How does a small helical protein hold on to a surface that is both greasy and acidic? This site consists mostly of strands, with hydrophobic side chains lying close to aspartates. A binder has to cover the former without burying the latter unpaired.

Our target is the C-terminal B3-like DNA-binding domain of a bacterial NgoFVII-type protein, annotated as a type II restriction endonuclease. Every structure and outcome here comes from computation, and none has been checked in the laboratory.

Target sequence: MTSTTLSLLTNKGEVGERSGLNWGQRKGRNRNQAYIHLPARIARSGFFPLNKQHFTVITDDGHTLLLRVEQQNNKAITTPLSNAQLGEYFRNRLGLGNGAFVTKQDLLNYGRTDVTFYKIDDEQYLMDFHV

Starting binder: QKKMSPEEQFERAEEILERYLENQEESIIRRARKSGSNNSSVVKKELKKLRKKVFRLLKKLEEQHEEEQ

The two are predicted to dock like this:
Amino acid sequence: MTSTTLSLLTNKGEVGERSGLNWGQRKGRNRNQAYIHLPARIARSGFFPLNKQHFTVITDDGHTLLLRVEQQNNKAITTPLSNAQLGEYFRNRLGLGNGAFVTKQDLLNYGRTDVTFYKIDDEQYLMDFHV
Amino acid sequence: QKKMSPEEQFERAEEILERYLENQEESIIRRARKSGSNNSSVVKKELKKLRKKVFRLLKKLEEQHEEEQ
């Protein structure tokens, strides 16, 4: 398997109010702070490097992000230079303003609620959010 | 959210890399235009480095696809 698809929704099929894309939606934080939830099955699969090792993605719209599996027990993917980078990227792709709360309807209007990664090697991936 | 065949996934990944190359080439050239003509050898170096990187990634992607056939 050279690809995997990760949901931007919680296990209950919703957009979290203070988690995932909305991780920073609380007082005293950058409102763009975000992570992508990493299911344990995929964390154990070896698809992504673990133990704080960084990897680069090239996005389907031609940008570059530095990413890392983060948090205790490898449950999230973040942009380690600034946790806001990931949320800024998705808000821009969804056509939302800087710091905007992301709703499930925003994702549905965009046309997908997940994102696909292609693995080229242990340091280089592609991230596809195209509809 | 259609499931893509292995062939469609490979073609999609190639398309992403090719678009990245085009966007980065345009960016390099646009920046050089704004800074003036004195840095043309720097531009050639940047383009060569970029093309080499993308070529390497395309080659690895092709090797993965062949191994999956």

The binder has 69 residues and two helices. On helix 1, R12 pairs with target D60 and D128, while I16, L17 and Y20 cover a patch including target I58, I120 and L126. On helix 2, L57, K60 and Q64 gather around target I120. We compare each candidate with the parent, the best design so far.

## Candidate 1

Y20R+L61Q+E68Q is predicted to bind far worse. In the parent, Y20 on helix 1 rests against target I58 and G62, while L61 and E68 on helix 2 only graze the target. The variant cannot be placed reliably, so we have no new contacts to read. Trading an aromatic ring for a charge is a plausible cause.

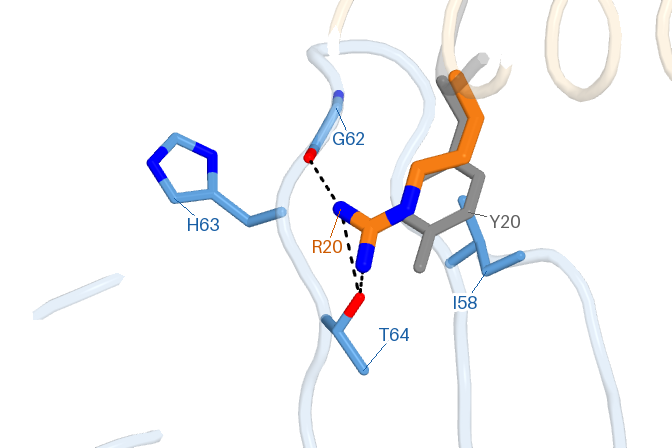
Y20R beside target I58, G62, H63 and T64, with the old side chain gray, the new one orange and target residues blue. Dashes in these pictures mark polar contacts in a single prediction; the text counts only contacts that most of the models share.

## Candidate 2

With Q9Y+I16V+N23Y, all on helix 1, the modelled interface deteriorates sharply. The smaller V16 still reaches target D60, L126 and D128. But the tyrosines give up hydrogen bonds, from position 9 to target S3 and from 23 to the backbone of target D61, and binder R12 loses its salt bridge to D60. Contacts gained elsewhere apparently cannot compensate.

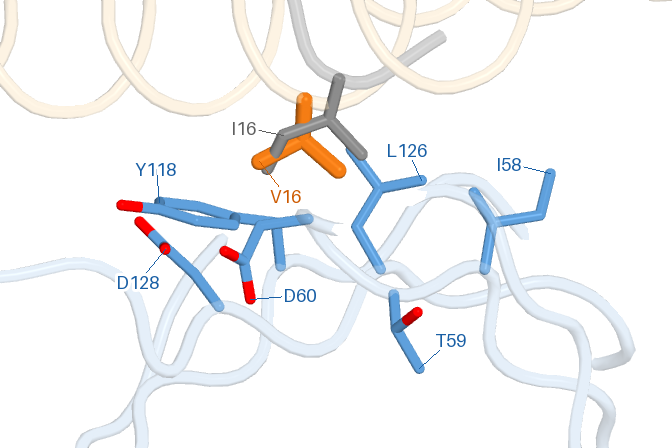
I16V among target I58, D60, Y118, L126 and D128.

## Candidate 3

A13E+Y20H+Q64L is expected to be a much weaker binder. H20 keeps the tyrosine's neighbours and adds a hydrogen bond to the backbone of target G62. However, L64 cannot make glutamine's bonds to the backbone of target K119 and I120, and binder Q9 lets go of target S3. E13 also presses a carboxylate against target M1, Y118 and L126, probably a poor setting for it.

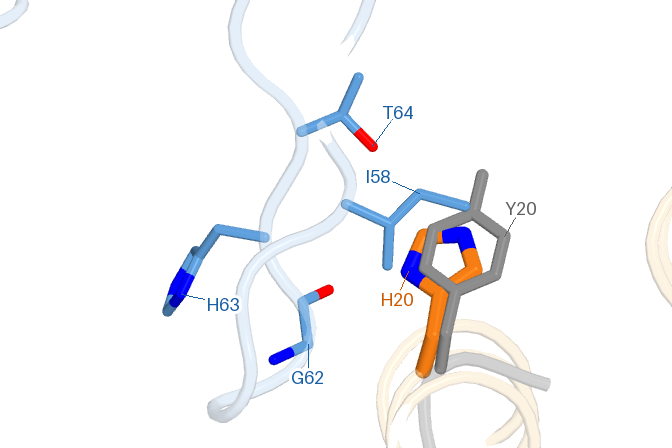
Y20H near target I58, G62, H63 and T64.

## Candidate 4

For K53H+L57N+E68T, on helix 2, predicted binding is essentially unchanged. Positions 53 and 68 stay marginal, and N57 keeps leucine's contact with target I120 while losing target Q124. So position 57 seems not to require a hydrophobic residue. We keep the parent.

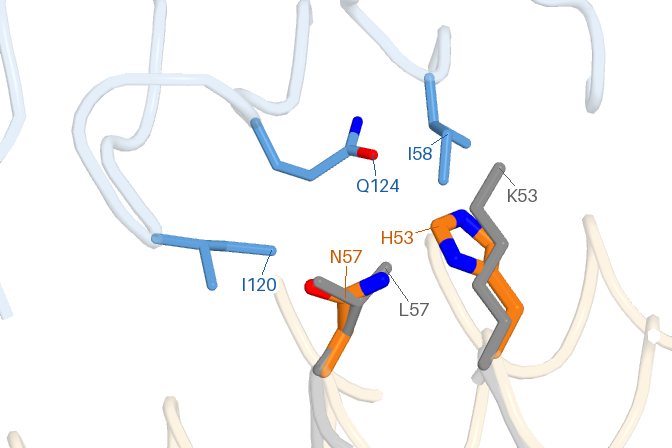
L57N and K53H with target I58, I120 and Q124.

## Candidate 5

A13S+R19K+Y20K is predicted to diminish binding greatly. No dependable arrangement of the complex emerges. A13 and R19 only brush the target in the parent, so suspicion falls on replacing the ring at 20 with a flexible, charged chain.

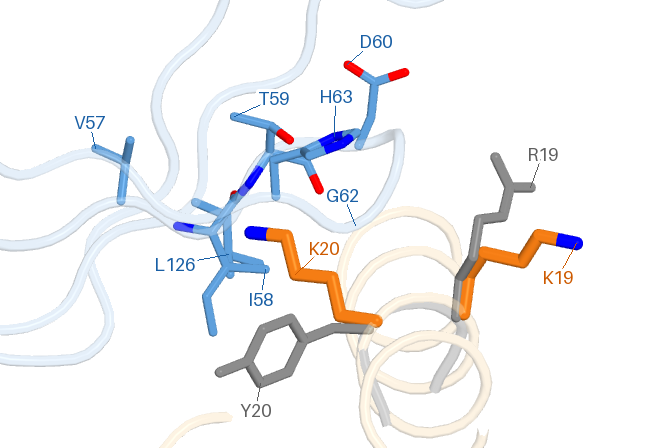
Y20K and R19K, laid onto the parent's pose, near target I58, D60, G62 and H63.

## Candidate 6

L17A+R56H+Q64P is predicted to bind much worse, and its position on the target is uncertain. Alanine removes most of a side chain that covers target I120 and L126. Proline removes Q64's hydrogen-bonding amide and may distort helix 2. Either could matter more than the peripheral R56.

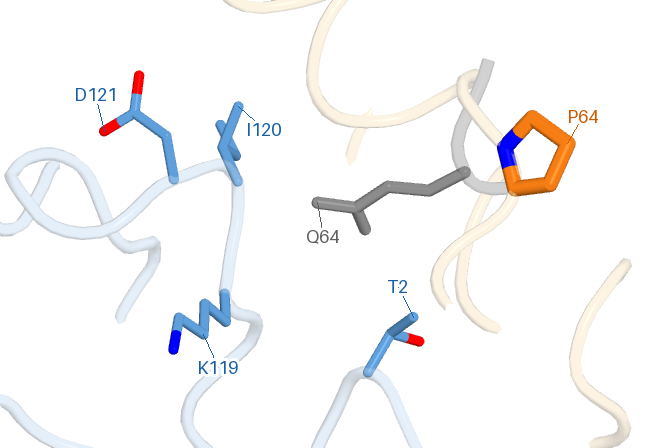
Q64P, laid onto the parent's pose, beside target T2, K119, I120 and D121.

## Candidate 7

Y20R+Q24T+K60N leaves predicted binding greatly reduced. Again the model cannot settle on a complex. Q24 only skims target G62, but we remove both the ring at 20 and the lysine that pairs with target D121, and we cannot separate their costs.

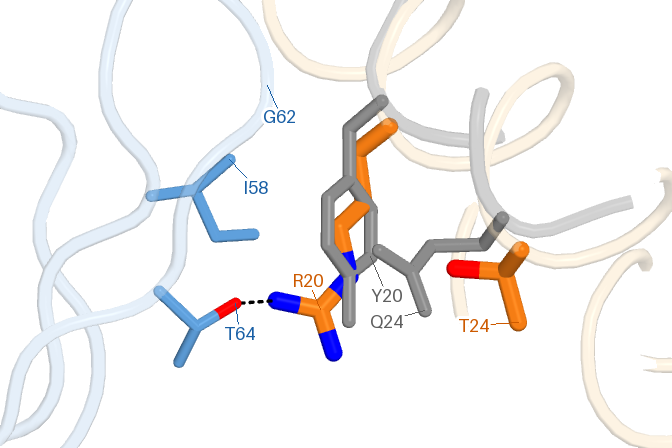
Y20R and Q24T near target I58, G62 and T64.

## Candidate 8

Under K60Y+Q64D+E68Y, the modelled interface deteriorates badly. Y60 bonds to the backbone of target I120 but forfeits the salt bridge to D121. D64 leaves target K119 and I120 for the backbone of M1, and Y68 hardly engages. Helix 2 probably suffers from losing a positive charge near an aspartate.

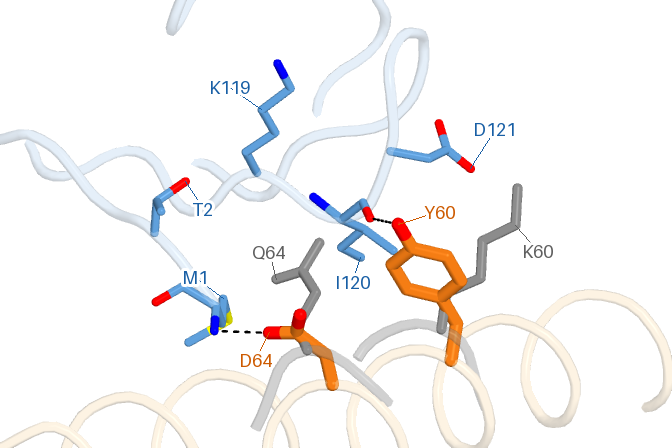
Q64D and K60Y with target M1, K119, I120 and D121.

## Candidate 9

E14K+R19T+E26R, on helix 1, is predicted to bind better. Neither 14 nor 26 makes a lasting contact, before or after. R19 grazes target D60, whereas T19 lightly meets D60, D61 and G62, and binder N23 now settles against G62. These small shifts explain little; a more positive binder may simply suit an acidic site. All three changes carry into the new parent.

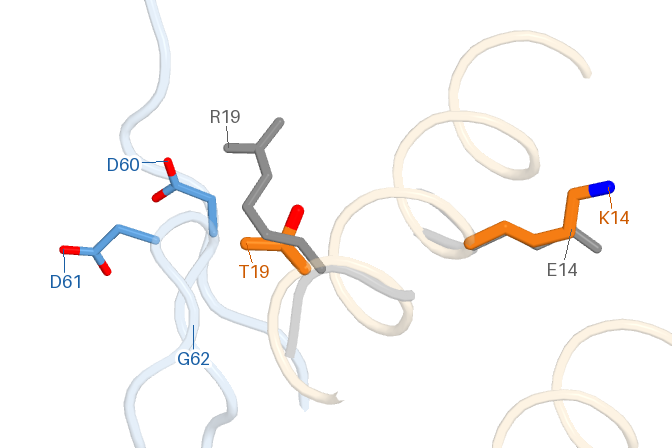
R19T and E14K, shown with target D60, D61 and G62.

## Candidate 10

L17A+L61A+E68R is expected to be a weaker binder. In this parent, L17 lies against target L126 and L61 against target M1; the alanines lose the former contact and loosen the latter. R68 preserves glutamate's contacts with M1, so the lost hydrophobic bulk is the likelier cause.

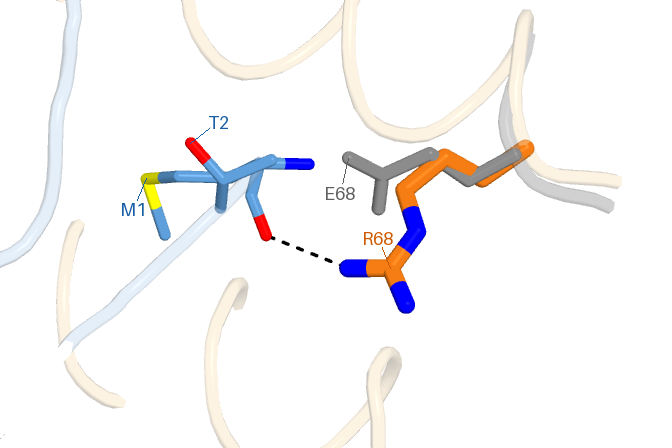
E68R next to target M1 and T2.

## Candidate 11

K2R+Q9K+A13G is predicted to boost binding. K9 retains the hydrogen bond to target S3 and the contact with Y118, and now also lies along S3. G13 eases away from target M1, as does binder E68, while R2, in the opening loop, stays clear of the target. Lysine's reach and charge may help, though no change is isolated. This becomes the parent.

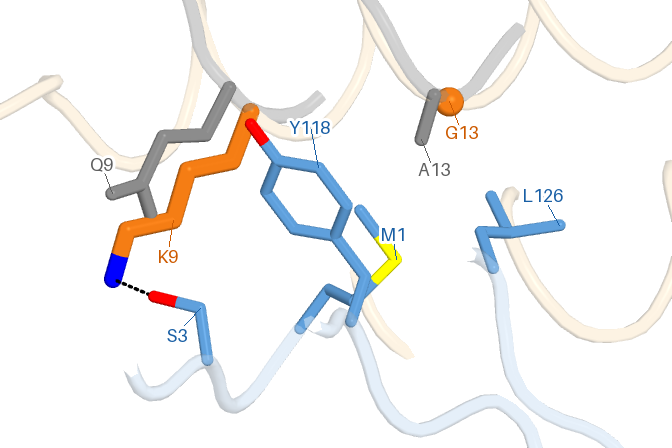
Q9K and A13G with target M1, S3, Y118 and L126.

## Candidate 12

After S27E+K53L+H65Y, predicted binding is about the same. None of the new side chains holds a contact, and K53 had only brushed target Q124. Binder Y20 gains target H63, while K9 loosens against target S3. The parent stays, and since this variant is more negative, net charge cannot be the whole story.

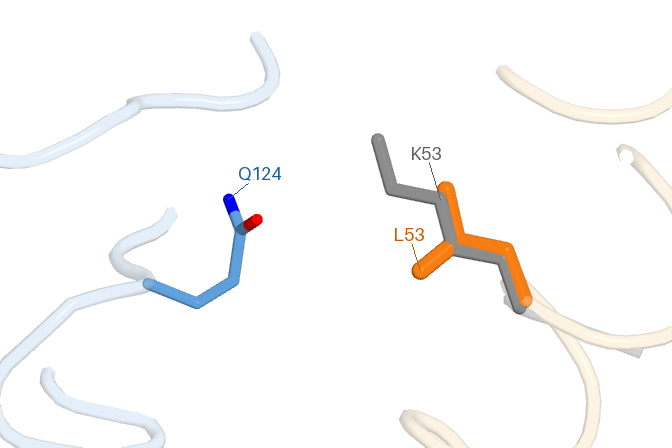
K53L and target Q124.

## Candidate 13

L17F+K53R+L57F is predicted to bind far worse. F17 extends from target L126 to I58 and I120, but on helix 2, F57 and L61 both lose I120 and R53 makes no lasting contact. Binder I16 also leaves target Y118. The larger rings may crowd out their neighbours.

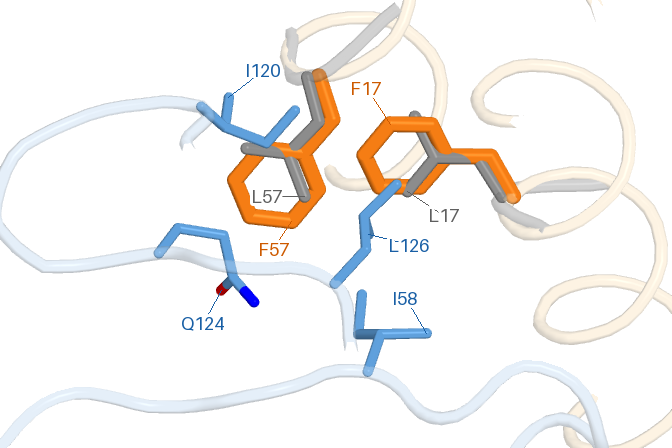
L17F and L57F around target I58, I120, Q124 and L126.

## Candidate 14

With R12W+L57W+E68D, predicted binding is sharply reduced. W57 and D68 keep their predecessors' partners. W12 still covers target D60 and D128 but cannot form arginine's salt bridges, and binder I16 loses target Y118 and D128. Covering carboxylates without pairing them is probably costly.

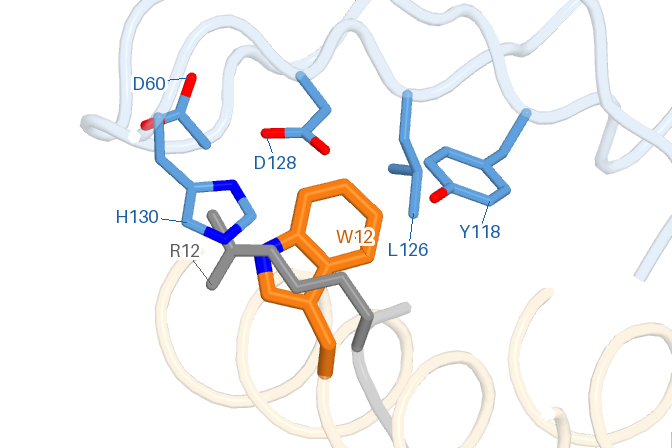
R12W among target D60, Y118, L126, D128 and H130.

## Candidate 15

I16M+N23V+K48E is predicted to diminish binding. M16 adds target M127 to isoleucine's contacts, V23 adds target I58, and E48 on helix 2 stays out of contact. But the binder shifts: L17 and Y20 find new partners, while K9 loses target S3 and Y118. Gains mid-helix seem to come at the expense of that anchor.

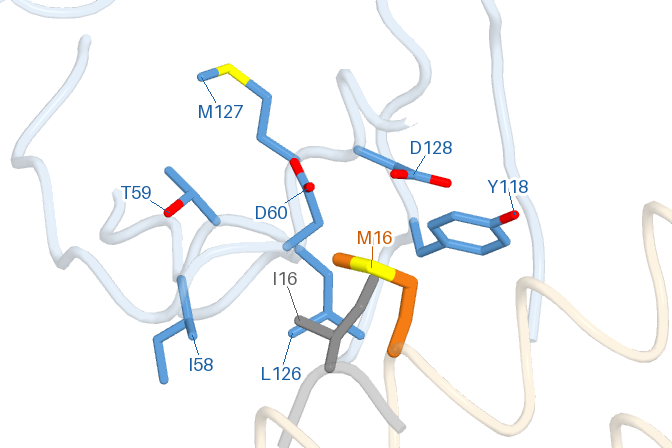
I16M with target D60, Y118, L126, M127 and D128.

## Candidate 16

K9Y+T19N+L61A is expected to be a far weaker binder. Y9 keeps target Y118 but loses S3, and A61 withdraws from target I120 and mostly from M1. N19 swaps contact with target D61 for a bond to the backbone of D60, while binder N23 and Q24 release target G62. Both helices appear to lose their grip.

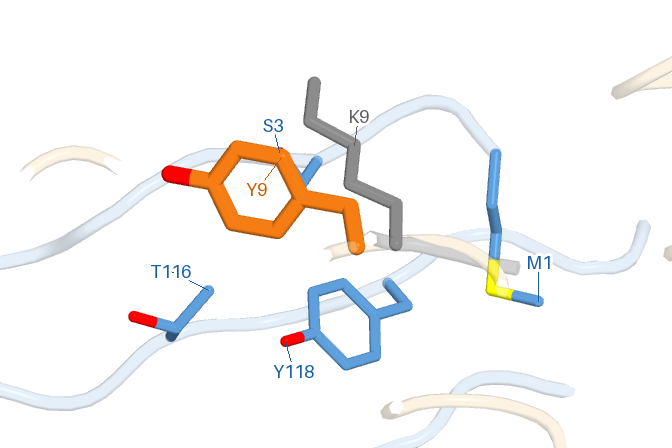
K9Y near target M1, S3, T116 and Y118.

## What this target wants

The best design is candidate 11, carrying K2R+Q9K+A13G+E14K+R19T+E26R, and it is predicted to bind far better than the start, with a confidently modelled interface.

Final binder: QRKMSPEEKFERGKEILETYLENQERSIIRRARKSGSNNSSVVKKELKKLRKKVFRLLKKLEEQHEEEQ

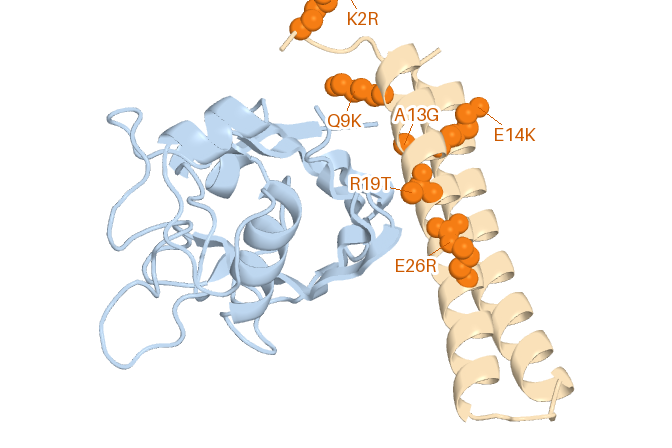
The final complex, with the target pale blue, the binder pale orange and side chains that differ from the start as orange spheres.

Because the changes come in groups, these lessons are inferences. On helix 1, the predictions favor R12 paired with target D60 and D128, and a flexible hydrogen-bond donor such as lysine at 9 for target S3. They favor I16 and L17 over target L126, tyrosine at 20 against target I58 and G62, and small residues at 13 and 19. On helix 2, they favor K60 beside target D121, Q64 bonded to the backbone of target I120, and leucine at 61. Positions 53 and 68 look permissive, and 57 tolerates asparagine.

The predictions argue against a charge at 20, alanine at 17 or 61, and bulky rings at 9, 12, 17 or 57. They favor covering the hydrophobic patch with moderately sized side chains while keeping a positive partner beside the target's aspartates.